# A helical minibinder on the strand face of a PC4-like domain

The most distinctive residue of this site is a phenylalanine exposed on a β-strand, an oily ring in a neighborhood of lysines, an arginine and small polar side chains. It belongs to the transcriptional coactivator p15 (PC4) C-terminal domain-containing protein from Planctomycetota, a family best known for binding single-stranded DNA. The binder is a 92-residue helical minibinder. Structures and outcomes here are all computed; nothing was measured, and real binding remains unknown.

Target sequence: MKPVHVIRLRGITASVFANIAETKNGDVTFHKVSMQRTYKDGSEFKTTSTFGRDDLPIVRLLTDRAWQFILDTEATRGREENSAE

Starting design: GSNDFEKFMASMSIKEKLEYAKEALEEGDEIYLLIAIATFKRFKKEEDADIKRQAAEYFRKAAEREADDEDESEWLEKKADELEEEAEELLQ

The predicted pose of the binder on its target:
Amino acid sequence: MKPVHVIRLRGITASVFANIAETKNGDVTFHKVSMQRTYKDGSEFKTTSTFGRDDLPIVRLLTDRAWQFILDTEATRGREENSAE
Amino acid sequence: GSNDFEKFMASMSIKEKLEYAKEALEEGDEIYLLIAIATFKRFKKEEDADIKRQAAEYFRKAAEREADDEDESEWLEKKADELEEEAEELLQ
């Protein structure tokens, strides 16, 4: 399932994924965040899941924004499910 | 973590990767550079000229989108050129 939300700043990307867990009481949606940093290695661009000291303020900002998106999304889905009868 | 993006990209066929890439550009999704980096080697190996040409178009459009970031834009344009040239050779 493709990311439901993507936030990028200065070569660092936060991708939000919705995952569905099947339970006896129905499906439960939960969200996970994937973080990547792009960098140039010689003539090629690559990605890594590791971050240097100067990347951490950006990581902090993006994880906070991803967290806010997830909270808002889960609250909205709850209201929509109730409103949809 | 990083595994969810890699798992998602690995789960798609080459045509599905192209479709996702085009969709990301059309929607202004900021993931298009990660898609390009994740898919280039697979498009490079592809022997279907039409698929390579479509991939080249994707990389070209991503470069236009990334114009303010010179290193990334230049990389994307070079990769588009490589794919387009190879697609042309396959059609000869």

The phenylalanine is the target's Phe17. In the starting model, the binder's helix 1 covers it with Asp4, Phe5 and Phe8. Helix 3 lays Ile31, Leu34 and Ile37 across the strands, and helix 5 brings Trp75 and Lys79 to the target's Phe45 and Glu44. Each trial below changes the working design, meaning the best one so far.

Trial 1. Two substitutions on helix 3 are made together: Ile31→Leu and Leu34→Trp. Ile31 packs against the target's Val6, and Leu34 against Thr13 and Gln36. The double variant scores below the working design, which stays in place. Its model settles on no trustworthy placement, so the new contacts cannot be read. The bulk of tryptophan may be hard to fit here, but the pair cannot be separated.

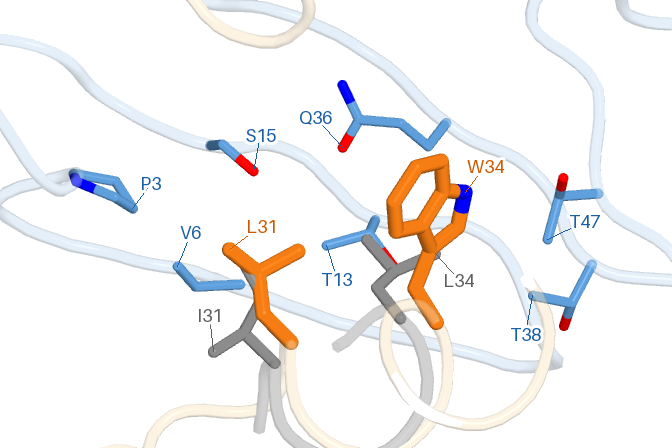
Ile31→Leu and Leu34→Trp near the target's Val6, Thr13 and Gln36, with the old side chains gray, the new ones orange and the target's residues blue. The close-ups each come from a single predicted structure, whose polar contacts are dashed; the text counts only contacts that most of the models share.

Trial 2. Tyr32→Asp changes a helix 3 residue that makes only marginal contact with the target's Arg8. The calculation strongly disfavors it, and the working design is kept. The variant has no reliable modelled pose. An acid near an arginine might look attractive on charge alone, so the contacts do not explain this result.

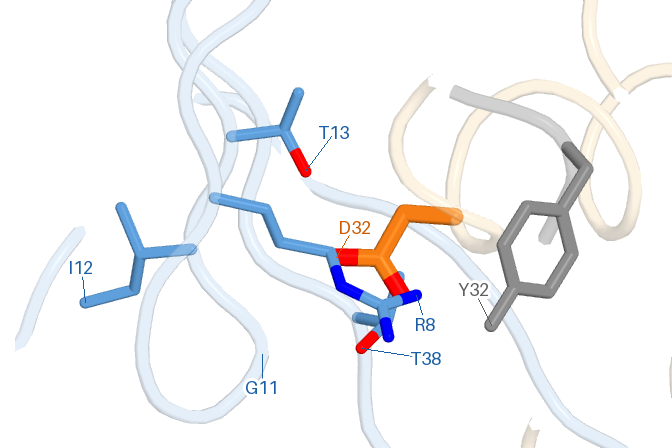
Tyr32→Asp near the target's Arg8 and Thr13, with the variant laid onto the earlier design's pose.

Trial 3. Leu34→Ala shortens the helix 3 side chain that rests on the target's Thr13 and Gln36. The modelled interaction gets much weaker, and leucine is retained. Again the prediction gives no dependable pose. A likely reason is lost nonpolar surface, since alanine is much smaller than leucine.

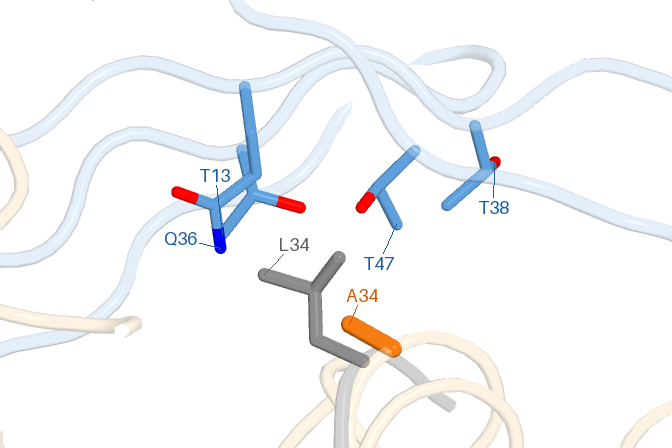
Leu34→Ala near the target's Thr13, Gln36, Thr38 and Thr47.

Trial 4. Glu72→Met replaces an acid on helix 5 that lies against the target's Phe45. The variant scores above its parent and becomes the working design. Met72 still packs on Phe45, while the binder's Leu33, on helix 3, now reaches the target's Arg8. An uncharged, nonpolar side chain probably suits an aromatic ring better than a carboxylate does.

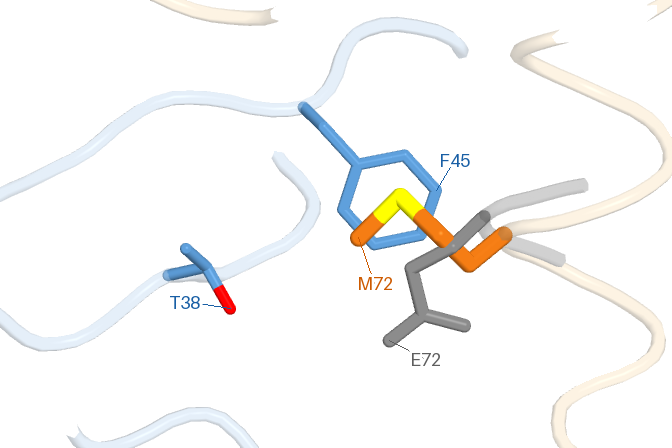
Glu72→Met near the target's Thr38 and Phe45.

Trial 5. Leu33→Pro falls close to the start of helix 3, where the leucine packs on the target's Arg8. The calculation favors the substitution, and Pro33 is carried forward. Proline keeps the contact with Arg8, and the binder's Trp75 additionally packs on Glu44. The contacts at position 33 itself look alike before and after, so they do not account for the gain.

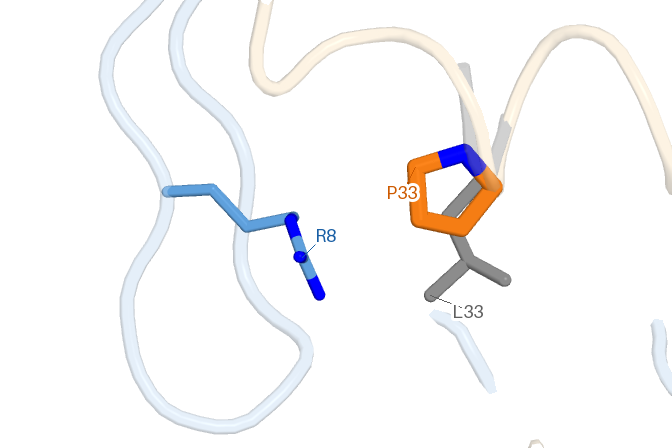
Leu33→Pro near the target's Arg8.

Trial 6. Lys79→Pro removes a helix 5 lysine that forms a salt bridge with the target's Glu44. The modelled interaction gets weaker, so Lys79 stays. Pro79 has no steady contact with the target, although the binder's Lys41 picks up a salt bridge to Glu44. The loss of Lys79's charge is a plausible cause, one that Lys41 does not seem to make good.

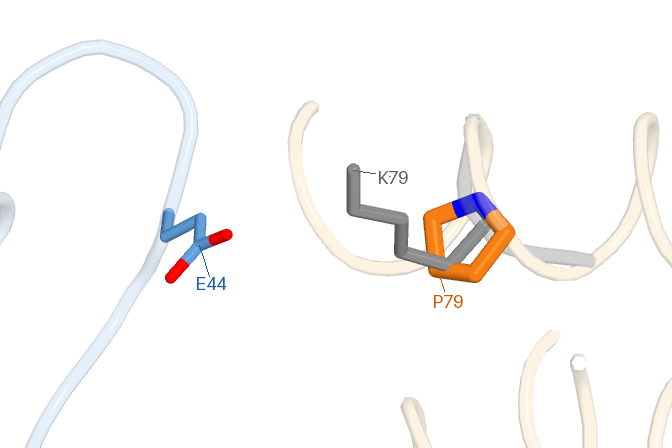
Lys79→Pro near the target's Glu44.

Trial 7. Met72→Asp returns an acid to position 72, this time a shorter one, in place of the methionine resting on the target's Phe45. The result falls far below the working design, which is unchanged. No firm pose emerges for the variant. A small charged group is presumably a poor partner for Phe45's nonpolar ring.

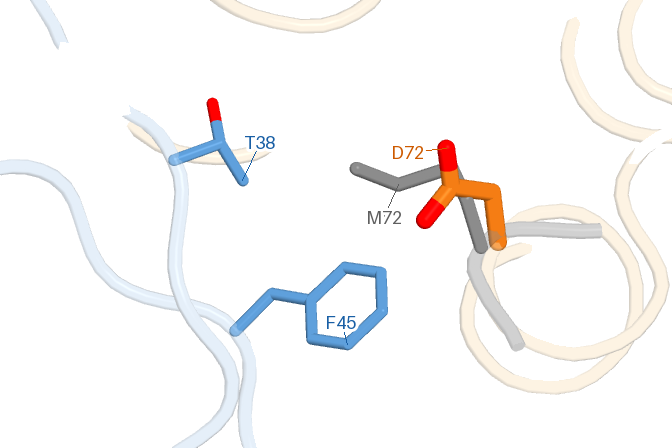
Met72→Asp near the target's Thr38 and Phe45.

Trial 8. Glu30→Arg reverses the charge in the loop before helix 3. Glu30 forms a salt bridge with the target's Arg8, packs on it, and hydrogen-bonds to it through its own backbone. The calculation disfavors the change heavily, and Glu30 remains. The backbone hydrogen bond survives, but two positive side chains now sit close together, and Tyr32 loses its hydrogen bond to Arg8. Repulsion between like charges is the probable reason.

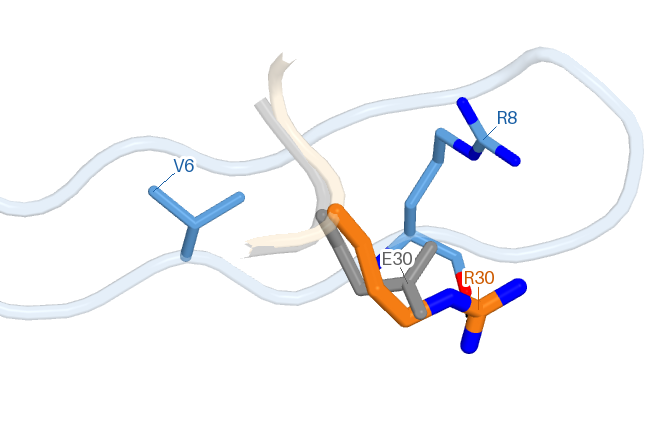
Glu30→Arg near the target's Val6 and Arg8.

Trial 9. Two modest substitutions are combined: Glu30→Asp in the loop and Ile37→Val on helix 3. Glu30 holds the target's Arg8 as described above, while Ile37 packs on Thr38, Phe45, Lys46 and Thr47. The pair scores above its parent, and both changes enter the working design. Asp30 and Val37 keep all the contacts of the residues they replace. Elsewhere in the binder, Asp4 gains a hydrogen bond to Asn19, Asp29 packs on Val6 and Leu34 reaches Thr47, while Tyr32's hydrogen bond to Arg8 is lost. Charge and nonpolar character are both conserved, but the contribution of each substitution is unresolved.

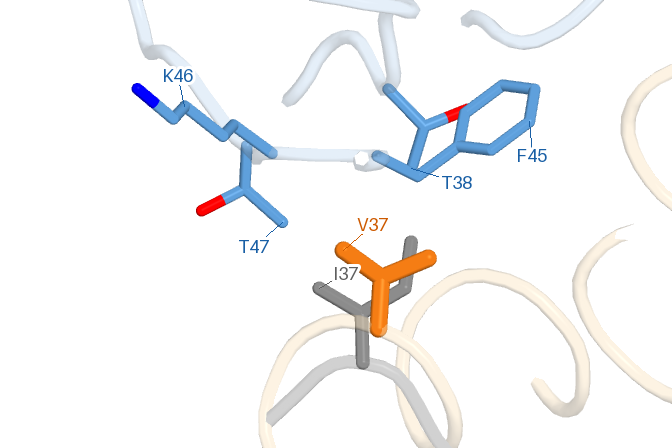
Ile37→Val, one of the two substitutions, near the target's Thr38, Phe45, Lys46 and Thr47.

Trial 10. Ile31→Phe puts an aromatic ring at the start of helix 3, where isoleucine packs on the target's Val6. The modelled interaction becomes much weaker, and Ile31 is kept. Phe31 actually touches more of the target, adding Pro3 and Thr13 to Val6. Its larger ring may fit poorly, but the contacts alone do not show why.

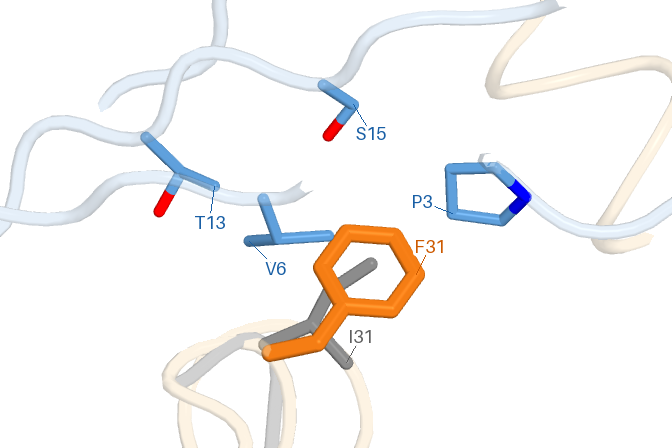
Ile31→Phe near the target's Pro3, Val6, Thr13 and Ser15.

Trial 11. Ala38→Gly trims a helix 3 residue that only grazes the target's Thr47. The variant ranks far below the working design, which stands. Gly38 makes the same faint contact, so the interface offers no explanation. Glycine does make helices more flexible, which could matter here.

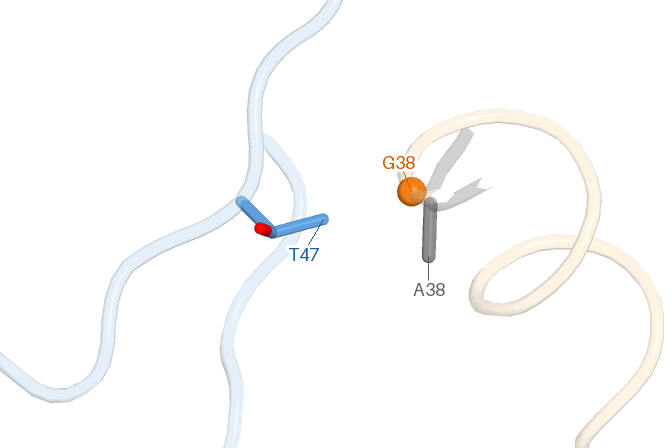
Ala38→Gly near the target's Thr47.

Trial 12. Asp4→Arg on helix 1 is paired with Asp81→Glu on helix 5. Asp4 packs on the target's Phe17, hydrogen-bonds to Asn19 and forms a salt bridge with Lys32; Asp81 has no steady contact. The calculation finds little to choose between variant and parent, and the parent is retained. Arg4 keeps only the packing on Phe17, Glu81 remains out of contact, and the binder's Glu27 gains a salt bridge to Lys2. That new charge pair may offset what Asp4 gave up.

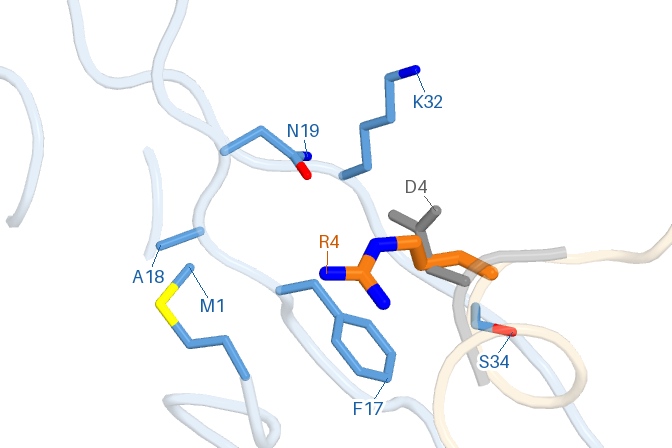
Asp4→Arg, one of the two substitutions, near the target's Phe17, Asn19 and Lys32.

Trial 13. Asp4→Arg appears again, now with Ile31→Phe. The old residues make the contacts already described, with Phe17, Asn19 and Lys32 for Asp4 and with Val6 for Ile31. The double variant scores far below the working design, and neither change is adopted. Arg4 packs on Phe17 alone, Phe31 touches Val6 and Thr13, and the binder's Phe5 and Asp29 lose their packing on Phe17 and Val6. Since Ile31→Phe gave a similarly large drop by itself, it is the likelier source.

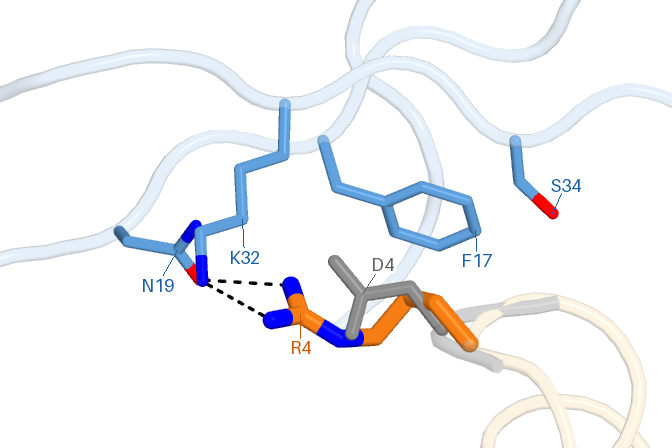
Asp4→Arg, one of the two substitutions, near the target's Phe17, Asn19, Lys32 and Ser34.

Trial 14. Phe8→Asn on helix 1 is joined by Asp71→Gln on helix 5. Phe8 packs on the target's Met1, Lys2, Pro3 and Phe17; Asp71 packs on Lys40 and Phe45 and forms a salt bridge with Lys40. Together the substitutions are strongly disfavored by the calculation, and both are dropped. Asn8 offers a side-chain hydrogen bond to Met1's backbone, while Gln71 hardly meets Lys40 or Phe45. Lost aromatic packing and a lost charge pair could each contribute.

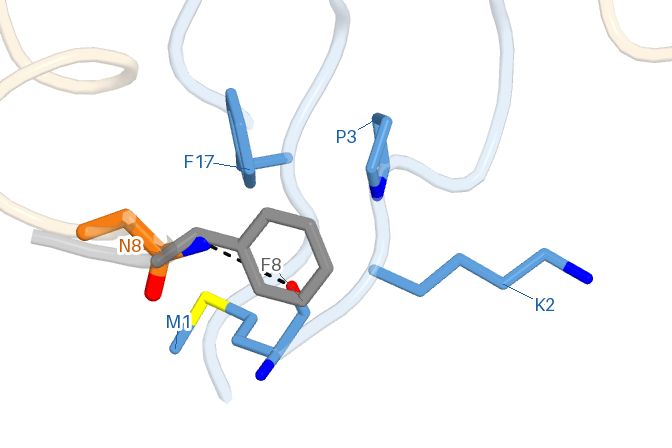
Phe8→Asn, one of the two substitutions, near the target's Met1, Lys2, Pro3 and Phe17.

Trial 15. Asp4→Arg is now made alone, replacing the acid that meets the target's Phe17, Asn19 and Lys32. It scores level with the working design, which is left as it was. Arg4 keeps its packing on Phe17 but not the polar contacts, and the binder's Phe5 no longer packs there. The contacts would suggest a loss, so they do not explain the even result.

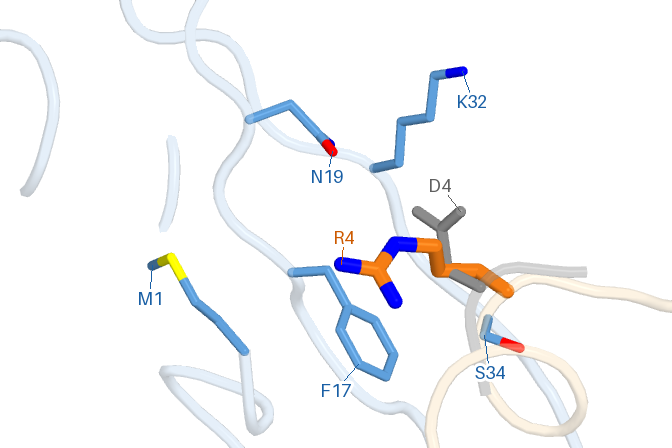
Asp4→Arg near the target's Met1, Phe17, Asn19, Lys32 and Ser34.

Trial 16. Glu19→Asp shortens an acid on helix 2 that has no steady contact with the target. The prediction hardly moves, and Glu19 stays. Asp19 is equally out of contact and carries the same charge, which fits the flat result.

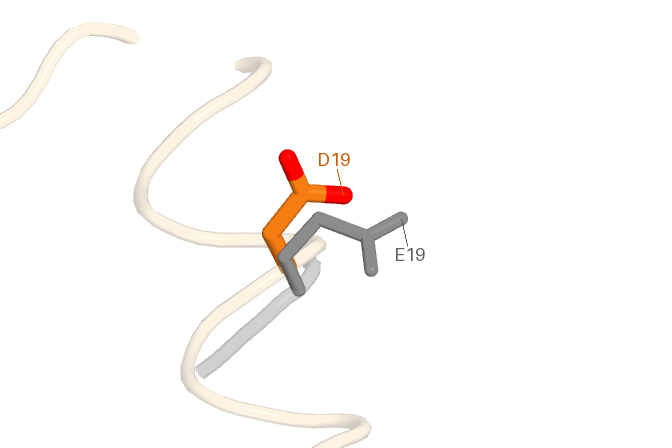
Glu19→Asp, with no target residue close enough to be drawn.

Trial 17. Phe8→Asp on helix 1 is combined with Asp29→Ile in the loop before helix 3. Phe8 covers the target's Met1, Lys2, Pro3 and Phe17, and Asp29 packs on Val6. The modelled interaction weakens greatly, and the working design is kept. Asp8 only brushes Met1 and Phe17, and Ile29 shifts to Lys2. The binder's Asp4 loses its polar contacts with Asn19 and Lys32, and Phe5 its packing on Phe17. A charged group in place of an aromatic one is a plausible cause, though Asp29→Ile may share in it.

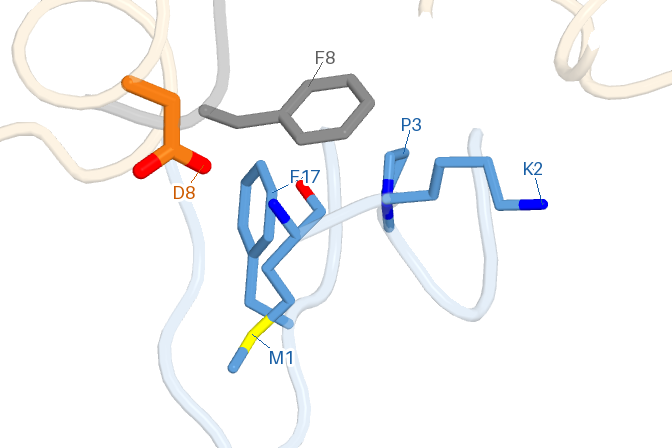
Phe8→Asp, one of the two substitutions, near the target's Met1, Lys2, Pro3 and Phe17.

Trial 18. Pro33→Leu restores the original residue near the start of helix 3, where the proline packs on the target's Arg8. The variant scores below the working design, so Pro33 remains. Leu33 also packs on Arg8, and Tyr32 regains a hydrogen bond to it, but the binder's Asp71 no longer packs on Lys40 and Phe45. That distant loss may matter; the contacts at position 33 do not settle it.

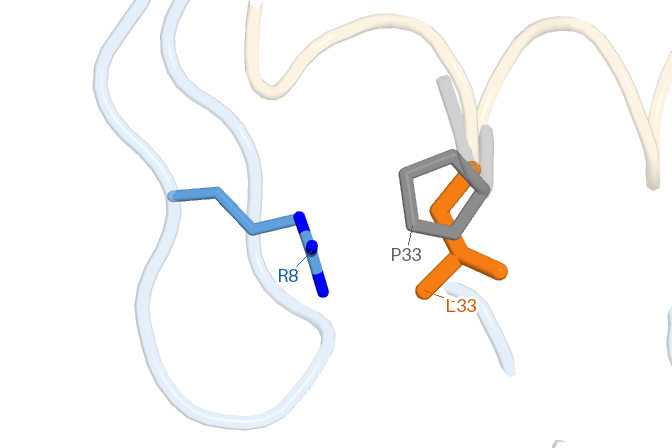
Pro33→Leu near the target's Arg8.

Trial 19. Ile14→Val trims a helix 2 residue that does not steadily touch the target. The calculation places it about even with its parent, and Ile14 is kept. Val14 is also out of contact, though Asp4 loses its hydrogen bond to Asn19. The two side chains are similar in size and polarity, in keeping with the small effect.

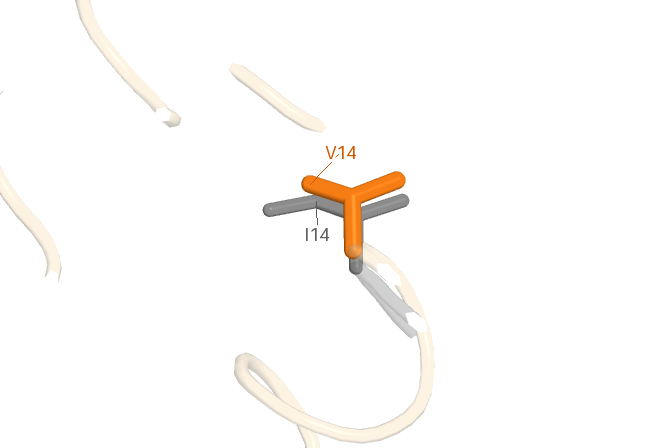
Ile14→Val, with no target residue close enough to be drawn.

The overall best is therefore the design reached in trial 9, which carries Glu30→Asp, Leu33→Pro, Ile37→Val and Glu72→Met. It ranks far above the starting design, and its predicted interface is a confident one.

Final design: GSNDFEKFMASMSIKEKLEYAKEALEEGDDIYPLIAVATFKRFKKEEDADIKRQAAEYFRKAAEREADDEDMSEWLEKKADELEEEAEELLQ

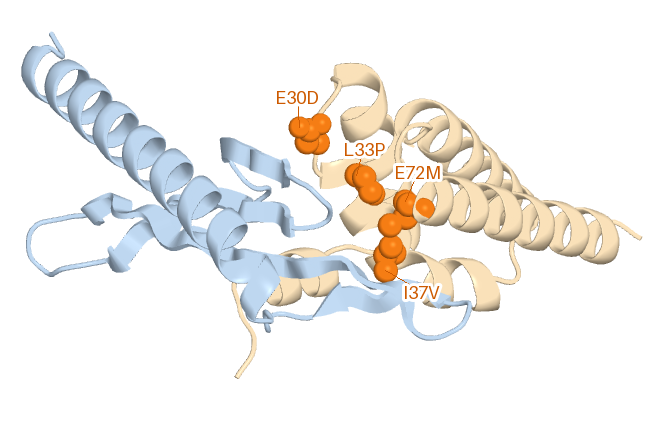
The whole final complex, with the target pale blue, the binder pale orange and the side chains that differ from the start shown as orange spheres.

What this target wants, as far as the predictions go, is nonpolar cover on its strands and opposite charge around them. Toward Phe17 and the nearby Met1 to Pro3 stretch, they favor an aromatic residue at binder position 8; asparagine and aspartate both fare badly there, though each was tried with a second change. Position 4 is tolerant, since aspartate and arginine score alike. Arg8 calls for an acid at position 30, where either length is workable and a positive charge is to be avoided. Beside it, proline at 33 is preferred to leucine, for reasons the contacts leave open.

Across the strands, the predictions favor isoleucine at 31 over phenylalanine, and leucine at 34 over alanine. Position 37 accepts isoleucine or valine, but valine's own share of the gain is unknown. Phe45 prefers methionine at 72 to either acid, and Glu44 is best met by a lysine at 79. Tyrosine at 32 and alanine at 38 also deserve keeping, although their slight contacts do not reveal why. Trp75, Glu23 and Glu66 make sensible modelled contacts with Glu44 and Phe45, Lys2 and Arg8 respectively, but they were never varied, so their importance is untested.